Fitting a nanobody to a charged and greasy surface of MsrA

A surface that mixes acidic side chains with exposed hydrophobic ones poses a chemical problem: a binder gains by covering the greasy parts, but pays for every charge it takes out of water without offering a partner. The site considered here, on peptide methionine sulfoxide reductase MsrA from Maricaulis maris, is such a surface.

Target sequence: MSDPIWKSRIIPAEQALPGRADALSPTTSHAITGREIKADTPEGMQEIFLGLGCFWGAERLFWETDGVWHTAVGYGGGTTPNPTYQETCSGATGHAELVRVVFDPEMLSLDQVLKIFWEGHDPTQGMRQGNDRGTQYRSAIYATTPEQLVAAHDAAARYQAELDGAGLGTITTEIVKAGPFYYAEDEHQQYLARNPSGYCGIGGTGVVCPIGRHAPT

Starting nanobody (VHH) sequence: QGQLVESGGGLVQPGGSLRLSCADAGDTAKYRTMAWYRQAPGKERELVARINYFGDAKYADFVKGRFTISRDNAKSTLYLQMNSLKPEDTAMYYCARRRGMMRRSDEYDYWGQGTRVTVSA

Predicted complex (target, then binder):
Amino acid sequence: MSDPIWKSRIIPAEQALPGRADALSPTTSHAITGREIKADTPEGMQEIFLGLGCFWGAERLFWETDGVWHTAVGYGGGTTPNPTYQETCSGATGHAELVRVVFDPEMLSLDQVLKIFWEGHDPTQGMRQGNDRGTQYRSAIYATTPEQLVAAHDAAARYQAELDGAGLGTITTEIVKAGPFYYAEDEHQQYLARNPSGYCGIGGTGVVCPIGRHAPT
Amino acid sequence: QGQLVESGGGLVQPGGSLRLSCADAGDTAKYRTMAWYRQAPGKERELVARINYFGDAKYADFVKGRFTISRDNAKSTLYLQMNSLKPEDTAMYYCARRRGMMRRSDEYDYWGQGTRVTVSA
Repeated sequence: MSDPIWKSRIIPAEQALPGRADALSPTTSHAITGREIKADTPEGMQEIFLGLGCFWGAERLFWETDGVWHTAVGYGGGTTPNPTYQETCSGATGHAELVRVVFDPEMLSLDQVLKIFWEGHDPTQGMRQGNDRGTQYRSAIYATTPEQLVAAHDAAARYQAELDGAGLGTITTEIVKAGPFYYAEDEHQQYLARNPSGYCGIGGTGVVCPIGRHAPT
Repeated sequence: QGQLVESGGGLVQPGGSLRLSCADAGDTAKYRTMAWYRQAPGKERELVARINYFGDAKYADFVKGRFTISRDNAKSTLYLQMNSLKPEDTAMYYCARRRGMMRRSDEYDYWGQGTRVTVSA
């Protein structure tokens, strides 16, 4: 039984659930493309891991974007190895709900991926997203290259300026190098494609994230 | 269910201009590519222009700089500014939403009813 404090604070590693050695390997194919869920990133493409609340709606944002090659949902940023969905929802793993986004940088730039990220949720809400309370719902950017990490910090600074101009809060997004990513169970992969009447309440602030030259000169 | 509604068509003389609009009242496009297609009498439907969420546009060769596609994401509205119109531009013009992440190019899954453009000599 988890301590309710872990809904608002990331659990220390020494108190996290022990997990297990064997991965929970999804066996389904991607509902949109038919591709293996655990498909490797092709040479010349990039991957990034993004937390923006409930990963059902988060995954949809990206599979609906031209230039995204693959999506999958899972867990990361915490401690517990090979976690389950139920363990993650307890707050006792330290993990965020994440989307793995694989994209072709010749079709969709990292700044364009991050524009979808910033505009798709409220990144100022700490350990929640809308009505979903818990550390698993935290805003996060887990970068897979040093260039991505720099770009993510730069994008956050630019978006913070826009939020300030709109009188909104401070970005609480965790922006760090990616650690391990653990795939979620089959029933969570492309959930909103398989369940069209399903619901995920993530939504943005209404503040535009600029990625080109739109400032007055 | 969301619906795409075109407007702005009409009768115009050669060399004239029209601005087409496509209202997406349900905001069904979101991050997807949007397009204008046209169909002249007795011809197949053909792409005029497409534009992604970020404003990157692509045009059919016959446009030759005469048309400009744009989108206003805040208003969920797609536009086609048509200048230097020619009689061969006479067609029904349709707004469409591309199917999303799918790798099959030019698969569009929502279509408007169309707006007629007539360019008469």

Residues are numbered sequentially along each chain, not by an antibody scheme. All structures and effects on binding are a prediction model's presumably sensible guesses, and none has been measured. Each mutant is made from the running best, initially the starting nanobody, and compared with it.

The model output for M102R is greatly improved binding to the target. Met102, in the binder's CDR3 loop, has no steady target contact, whereas arginine forms a salt bridge with target Asp66. Nearby, binder Met101 gains packing on target Trp69, and binder Arg103 on target Thr33. In this version of the loop, the charge pair probably helps seat the neighbors. This mutant becomes the running best.

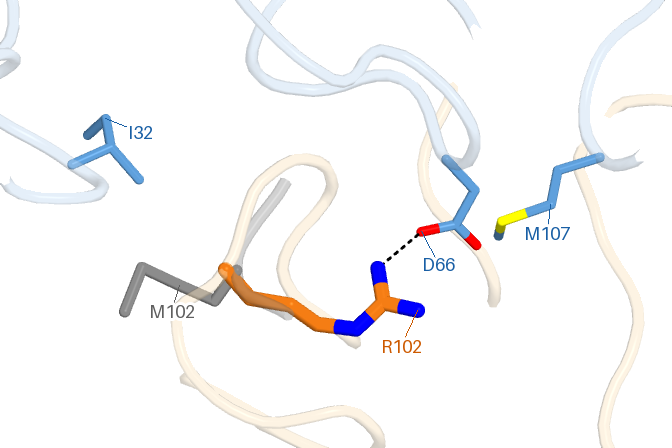
M102R with target Ile32, Asp66 and Met107, showing the old side chain in gray, the new in orange and target residues in blue. Only one of the repeated predictions is pictured each time, with dashes for its possible hydrogen bonds; the text goes by what most predictions agree on, which may be fewer bonds.

Should Y31P, R99Q and G100H be made, recognition of the target is predicted to deteriorate. In CDR1, Tyr31 rests against target Leu61 and Ile116; proline instead meets target Thr65 and makes a backbone hydrogen bond with Asp66. Binder His100 gains packing on target Trp63 and Glu64, while position 99 stays marginal. However, binder Arg32 loses its salt bridge to Glu64, and binder Tyr53 leaves target Lys115 and Ile116. The losses seem to outweigh the gains, and the mutant is dropped.

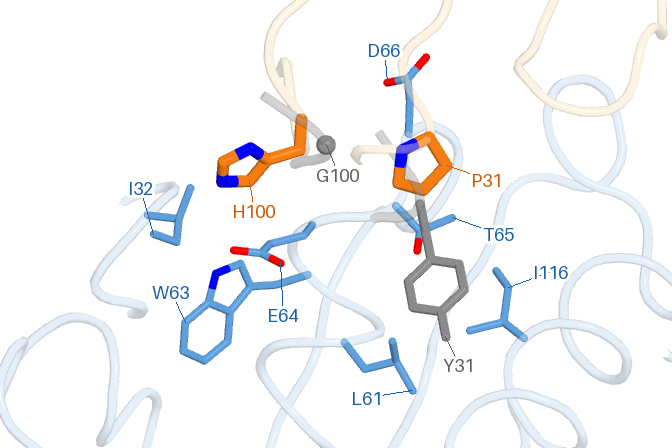
Y31P and G100H with target Leu61, Trp63, Glu64, Thr65, Asp66 and Ile116.

When R32Y, T33L and F54L are introduced into the running best, predicted binding is severely weakened. Beforehand, binder Arg32 pairs with target Glu64, binder Thr33 hydrogen-bonds to target Asp66, and Phe54 in CDR2 lies against the target's helical residues Leu108, Gln112, Lys115 and Ile116. The mutant cannot be placed reliably on the target, so its contacts are unknown, and no single mutation can be blamed.

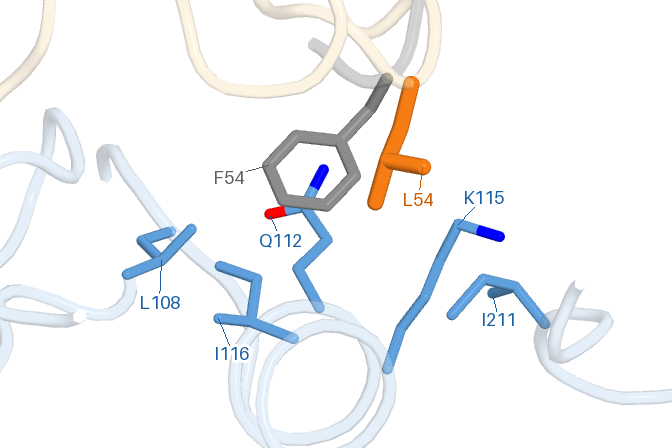
F54L with target Leu108, Gln112, Lys115, Ile116 and Ile211.

The computed outcome for F54L with M101N, relative to the running best, is a large loss. Binder Met101 normally spreads across target His30, Thr33, Trp63, Val68, Trp69 and His70. Asparagine may be too polar for that patch, or leucine may be a poor substitute for the flat ring of Phe54. With no trustworthy model of this complex, both explanations stay open.

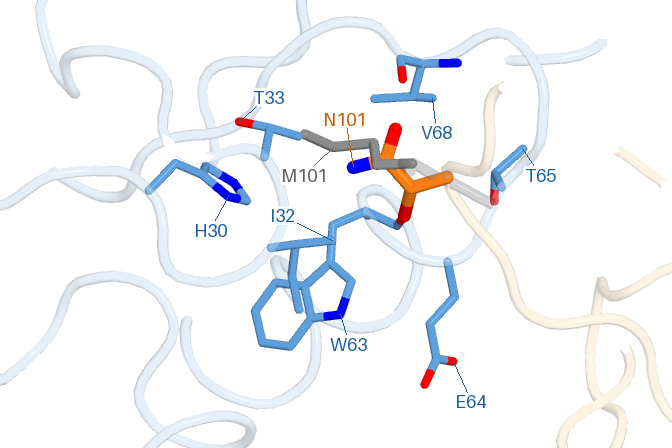
M101N with target His30, Thr33, Trp63 and Val68.

Due to D56E, R99V and R102F, the modelled interaction is undermined. Binder Glu56 reaches a hydrogen bond with target Gln112, and Val99 only grazes target Asp66, as arginine does. Binder Phe102 gives up the Asp66 salt bridge for packing on target Trp69, Asp104 and Met107 and a backbone hydrogen bond with Val68. The lost charge pair may matter in this loop, but the mutations are not separated. Despite its new contacts, the mutant is set aside.

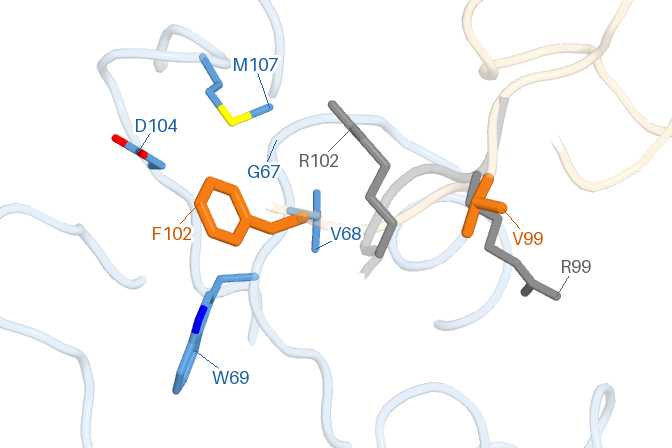
R102F and R99V, with the old binder laid onto the new pose, beside target Val68, Trp69, Asp104 and Met107.

For D56N, the model reports essentially unaltered binding. Asp56 in CDR2 only skims target Gln112, His214 and Ala215, and asparagine stays in similarly faint contact with Gln112. The negative charge appears to matter little at this edge of the interface, and Asp56 is retained.

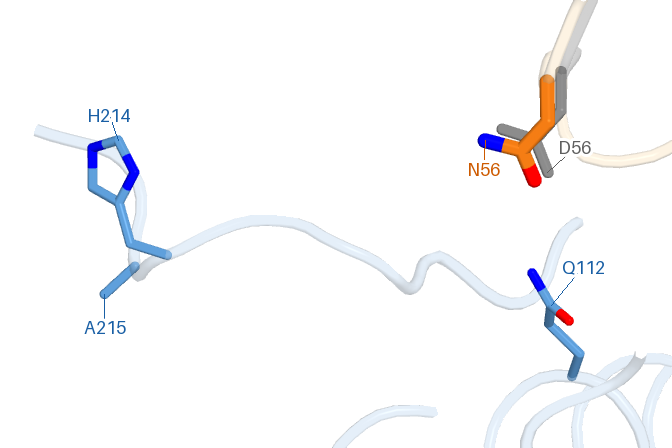
D56N with target Gln112, His214 and Ala215.

Should M101A and S105P be made, recognition of the target is expected to improve. Binder Ala101 sheds most of methionine's packing but still touches target Trp63 and keeps the backbone hydrogen bond to it. Binder Tyr31 and Arg102 gain backbone hydrogen bonds to target Asp66 and Arg35, respectively, although binder Tyr53 loses its packing. Position 105 has no steady target contact as either residue. A smaller side chain may let the backbone settle closer, or proline may stiffen CDR3. Both mutations are carried forward.

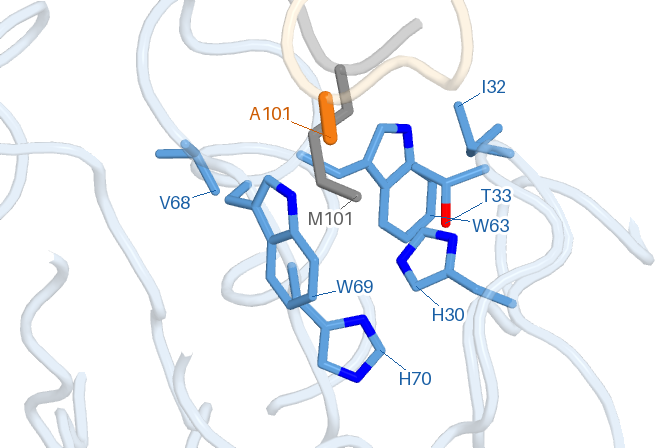
M101A with target His30, Thr33, Trp63, Val68, Trp69 and His70.

When Y31I, R32H and A101F enter the running best, computed binding is much weaker. The mutations remove the binder's aromatic ring from target Leu61, Thr65 and Ile116, take away the arginine paired with target Glu64, and put a bulky ring where alanine meets target Trp63. Crowding is plausible, but no dependable pose emerges to confirm it.

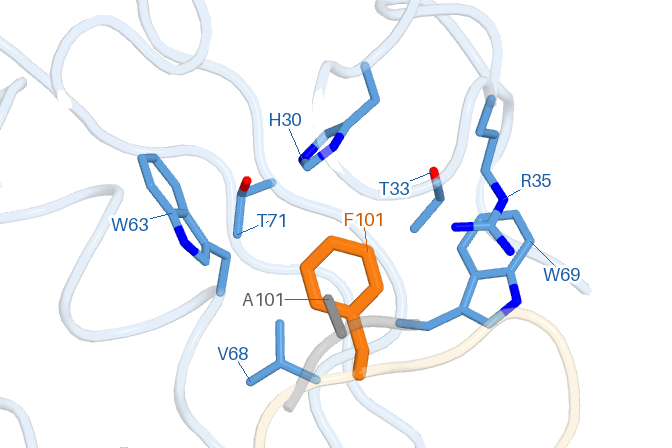
A101F with target His30, Thr33, Arg35, Trp63, Val68 and Trp69.

Against the running best, the predicted outcome for R98G with R104S is a heavy loss. Arg98 in CDR3 forms a salt bridge with target Asp66, which glycine cannot replace, and binder Tyr31 also loses its backbone bond to Asp66. Binder position 104 has no stable contact before or after, so suspicion falls on position 98.

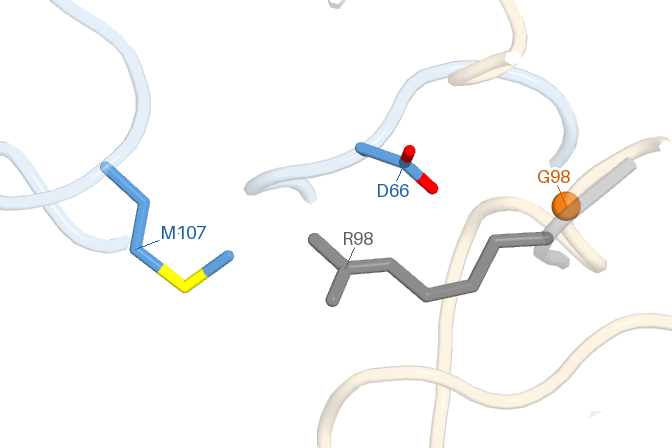
R98G with target Asp66 and Met107.

Due to R98G alone, the modelled interaction is badly undermined. The salt bridge again disappears, along with the backbone bonds from binder Tyr31 to target Asp66 and from binder Arg102 to target Arg35. New contacts with target Gln112 and Val68 do not compensate. R98G is thus enough to cause a large loss in this background, and the running best stands.

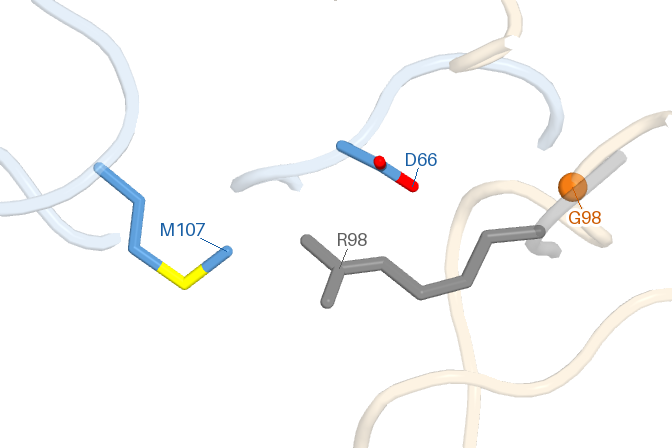
R98G on its own, beside target Asp66 and Met107.

The model output for Y31H, A101F and R103S is sharply impaired binding. Histidine offers a smaller, more polar ring than binder Tyr31, and serine lacks the reach of binder Arg103, which hydrogen-bonds to the backbone of target Thr33. The mutant's placement is too uncertain to read contacts from. Both mutants carrying Phe101 fare poorly, but both also replace Tyr31, so the cause is unresolved.

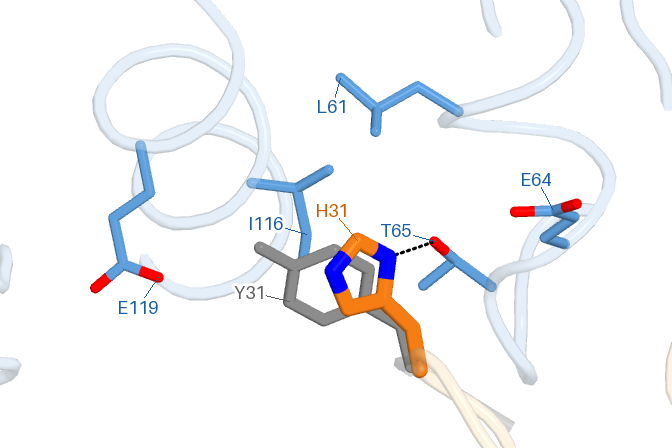
Y31H with target Leu61, Glu64, Thr65, Ile116 and Glu119.

Should R98G, R99G and D109A be made together, recognition of the target is predicted to improve. Both glycines merely brush target Asp66, and binder position 109 has no steady target contact either way. Elsewhere, binder Ala29 now packs against target Glu64, binder Arg32 trades its salt bridge for a bond to that residue's backbone, and binder Asn52 bonds to the backbone of target Met107. Binder Thr33 loses a hydrogen bond to Asp66.

These contacts do not readily explain why losing Arg98 is now acceptable. Perhaps removing Asp109 offsets part of the lost positive charge, or adjacent glycines let CDR3 relax into another shape. A mutation that is costly alone can belong to a favorable combination, and all three are carried forward.

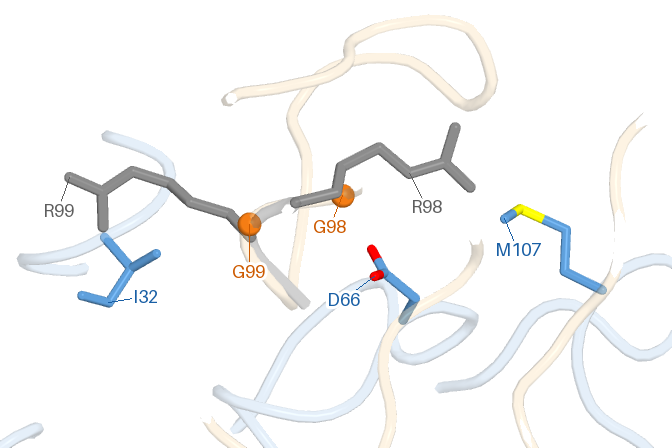
R98G and R99G with target Ile32, Asp66 and Met107.

When A29N is introduced into the running best, predicted binding is left essentially unchanged. Alanine's packing on target Glu64 fades to a glancing contact with asparagine, and binder Ala101 slips off target Val68. Neither contact seems decisive, and Ala29 stays.

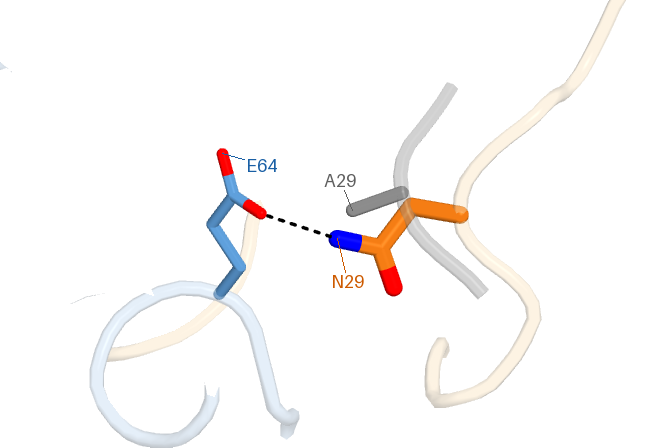
A29N with target Glu64.

The computed outcome for R102M, compared with the running best, is a wash. Binder Met102 loses the salt bridge to target Asp66 and the backbone bond to target Arg35, lying only loosely against the surface. Binder Arg103 also releases target Thr33. The arginine that brings a large predicted gain in the starting loop appears dispensable in the remodelled one, though it is kept.

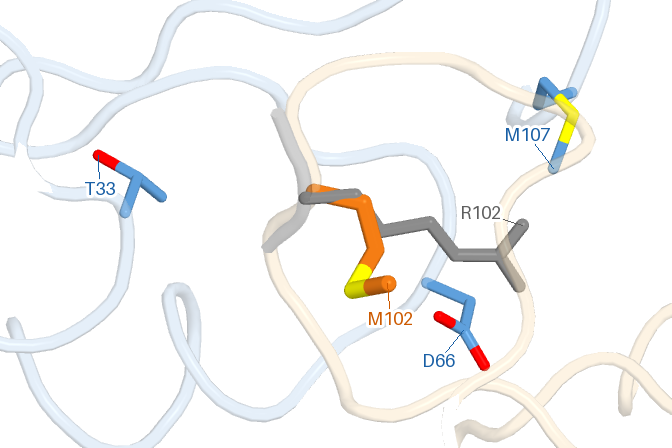
R102M with target Thr33, Asp66 and Met107.

Due to N52D, the predicted interaction is strongly undermined. Asn52 in CDR2 hydrogen-bonds to target Gln112 and the backbone of target Met107; aspartate keeps only the Gln112 bond. The two side chains are nearly the same shape, but aspartate cannot donate a hydrogen bond and carries a charge that is costly to bury, which probably explains the loss. Asn52 stays.

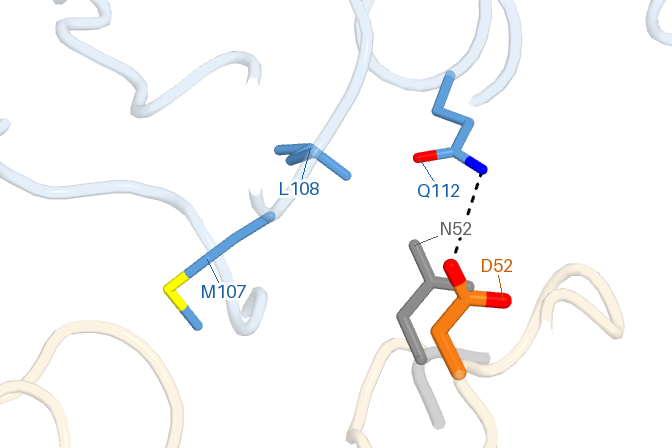
N52D with target Met107, Leu108 and Gln112.

The best design overall carries R98G, R99G, M101A, M102R, S105P and D109A. It is predicted to bind far better than the starting nanobody, and its interface is modelled with confidence.

Final sequence: QGQLVESGGGLVQPGGSLRLSCADAGDTAKYRTMAWYRQAPGKERELVARINYFGDAKYADFVKGRFTISRDNAKSTLYLQMNSLKPEDTAMYYCARGGGARRRPDEYAYWGQGTRVTVSA

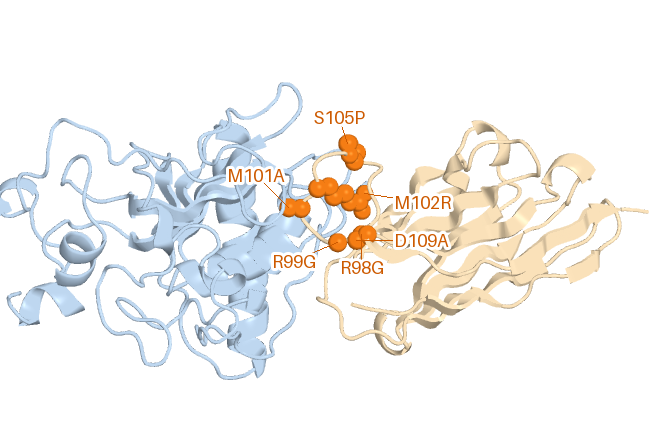
The whole final complex, with the target in pale blue, the binder in pale orange and side chains that differ from the start as orange spheres.

The predictions favor a binder that combines hydrophobic packing with hydrogen bonds involving the backbone. Aromatic Tyr31 and Phe54 cover the region around target Ile116, and every mutant replacing either fares worse, although always alongside other mutations. The clearest single preference is for neutral asparagine at binder position 52, facing target Met107 and Gln112. Target Glu64 and Asp66 are met by polar partners: binder Arg32 for the former, and Arg102 plus the backbone at positions 31, 33 and 100 for the latter.

In CDR3, the predictions favor small Ala101 against target Trp63, together with Pro105, and glycines at 98 and 99, together with Ala109. Salt bridges to Asp66 appear valuable before those glycines arrive and optional afterward. The models argue against aspartate at 52, against removing Arg98 on its own and, more tentatively, against phenylalanine or asparagine at 101 and the loss of either aromatic ring at 31 or 54.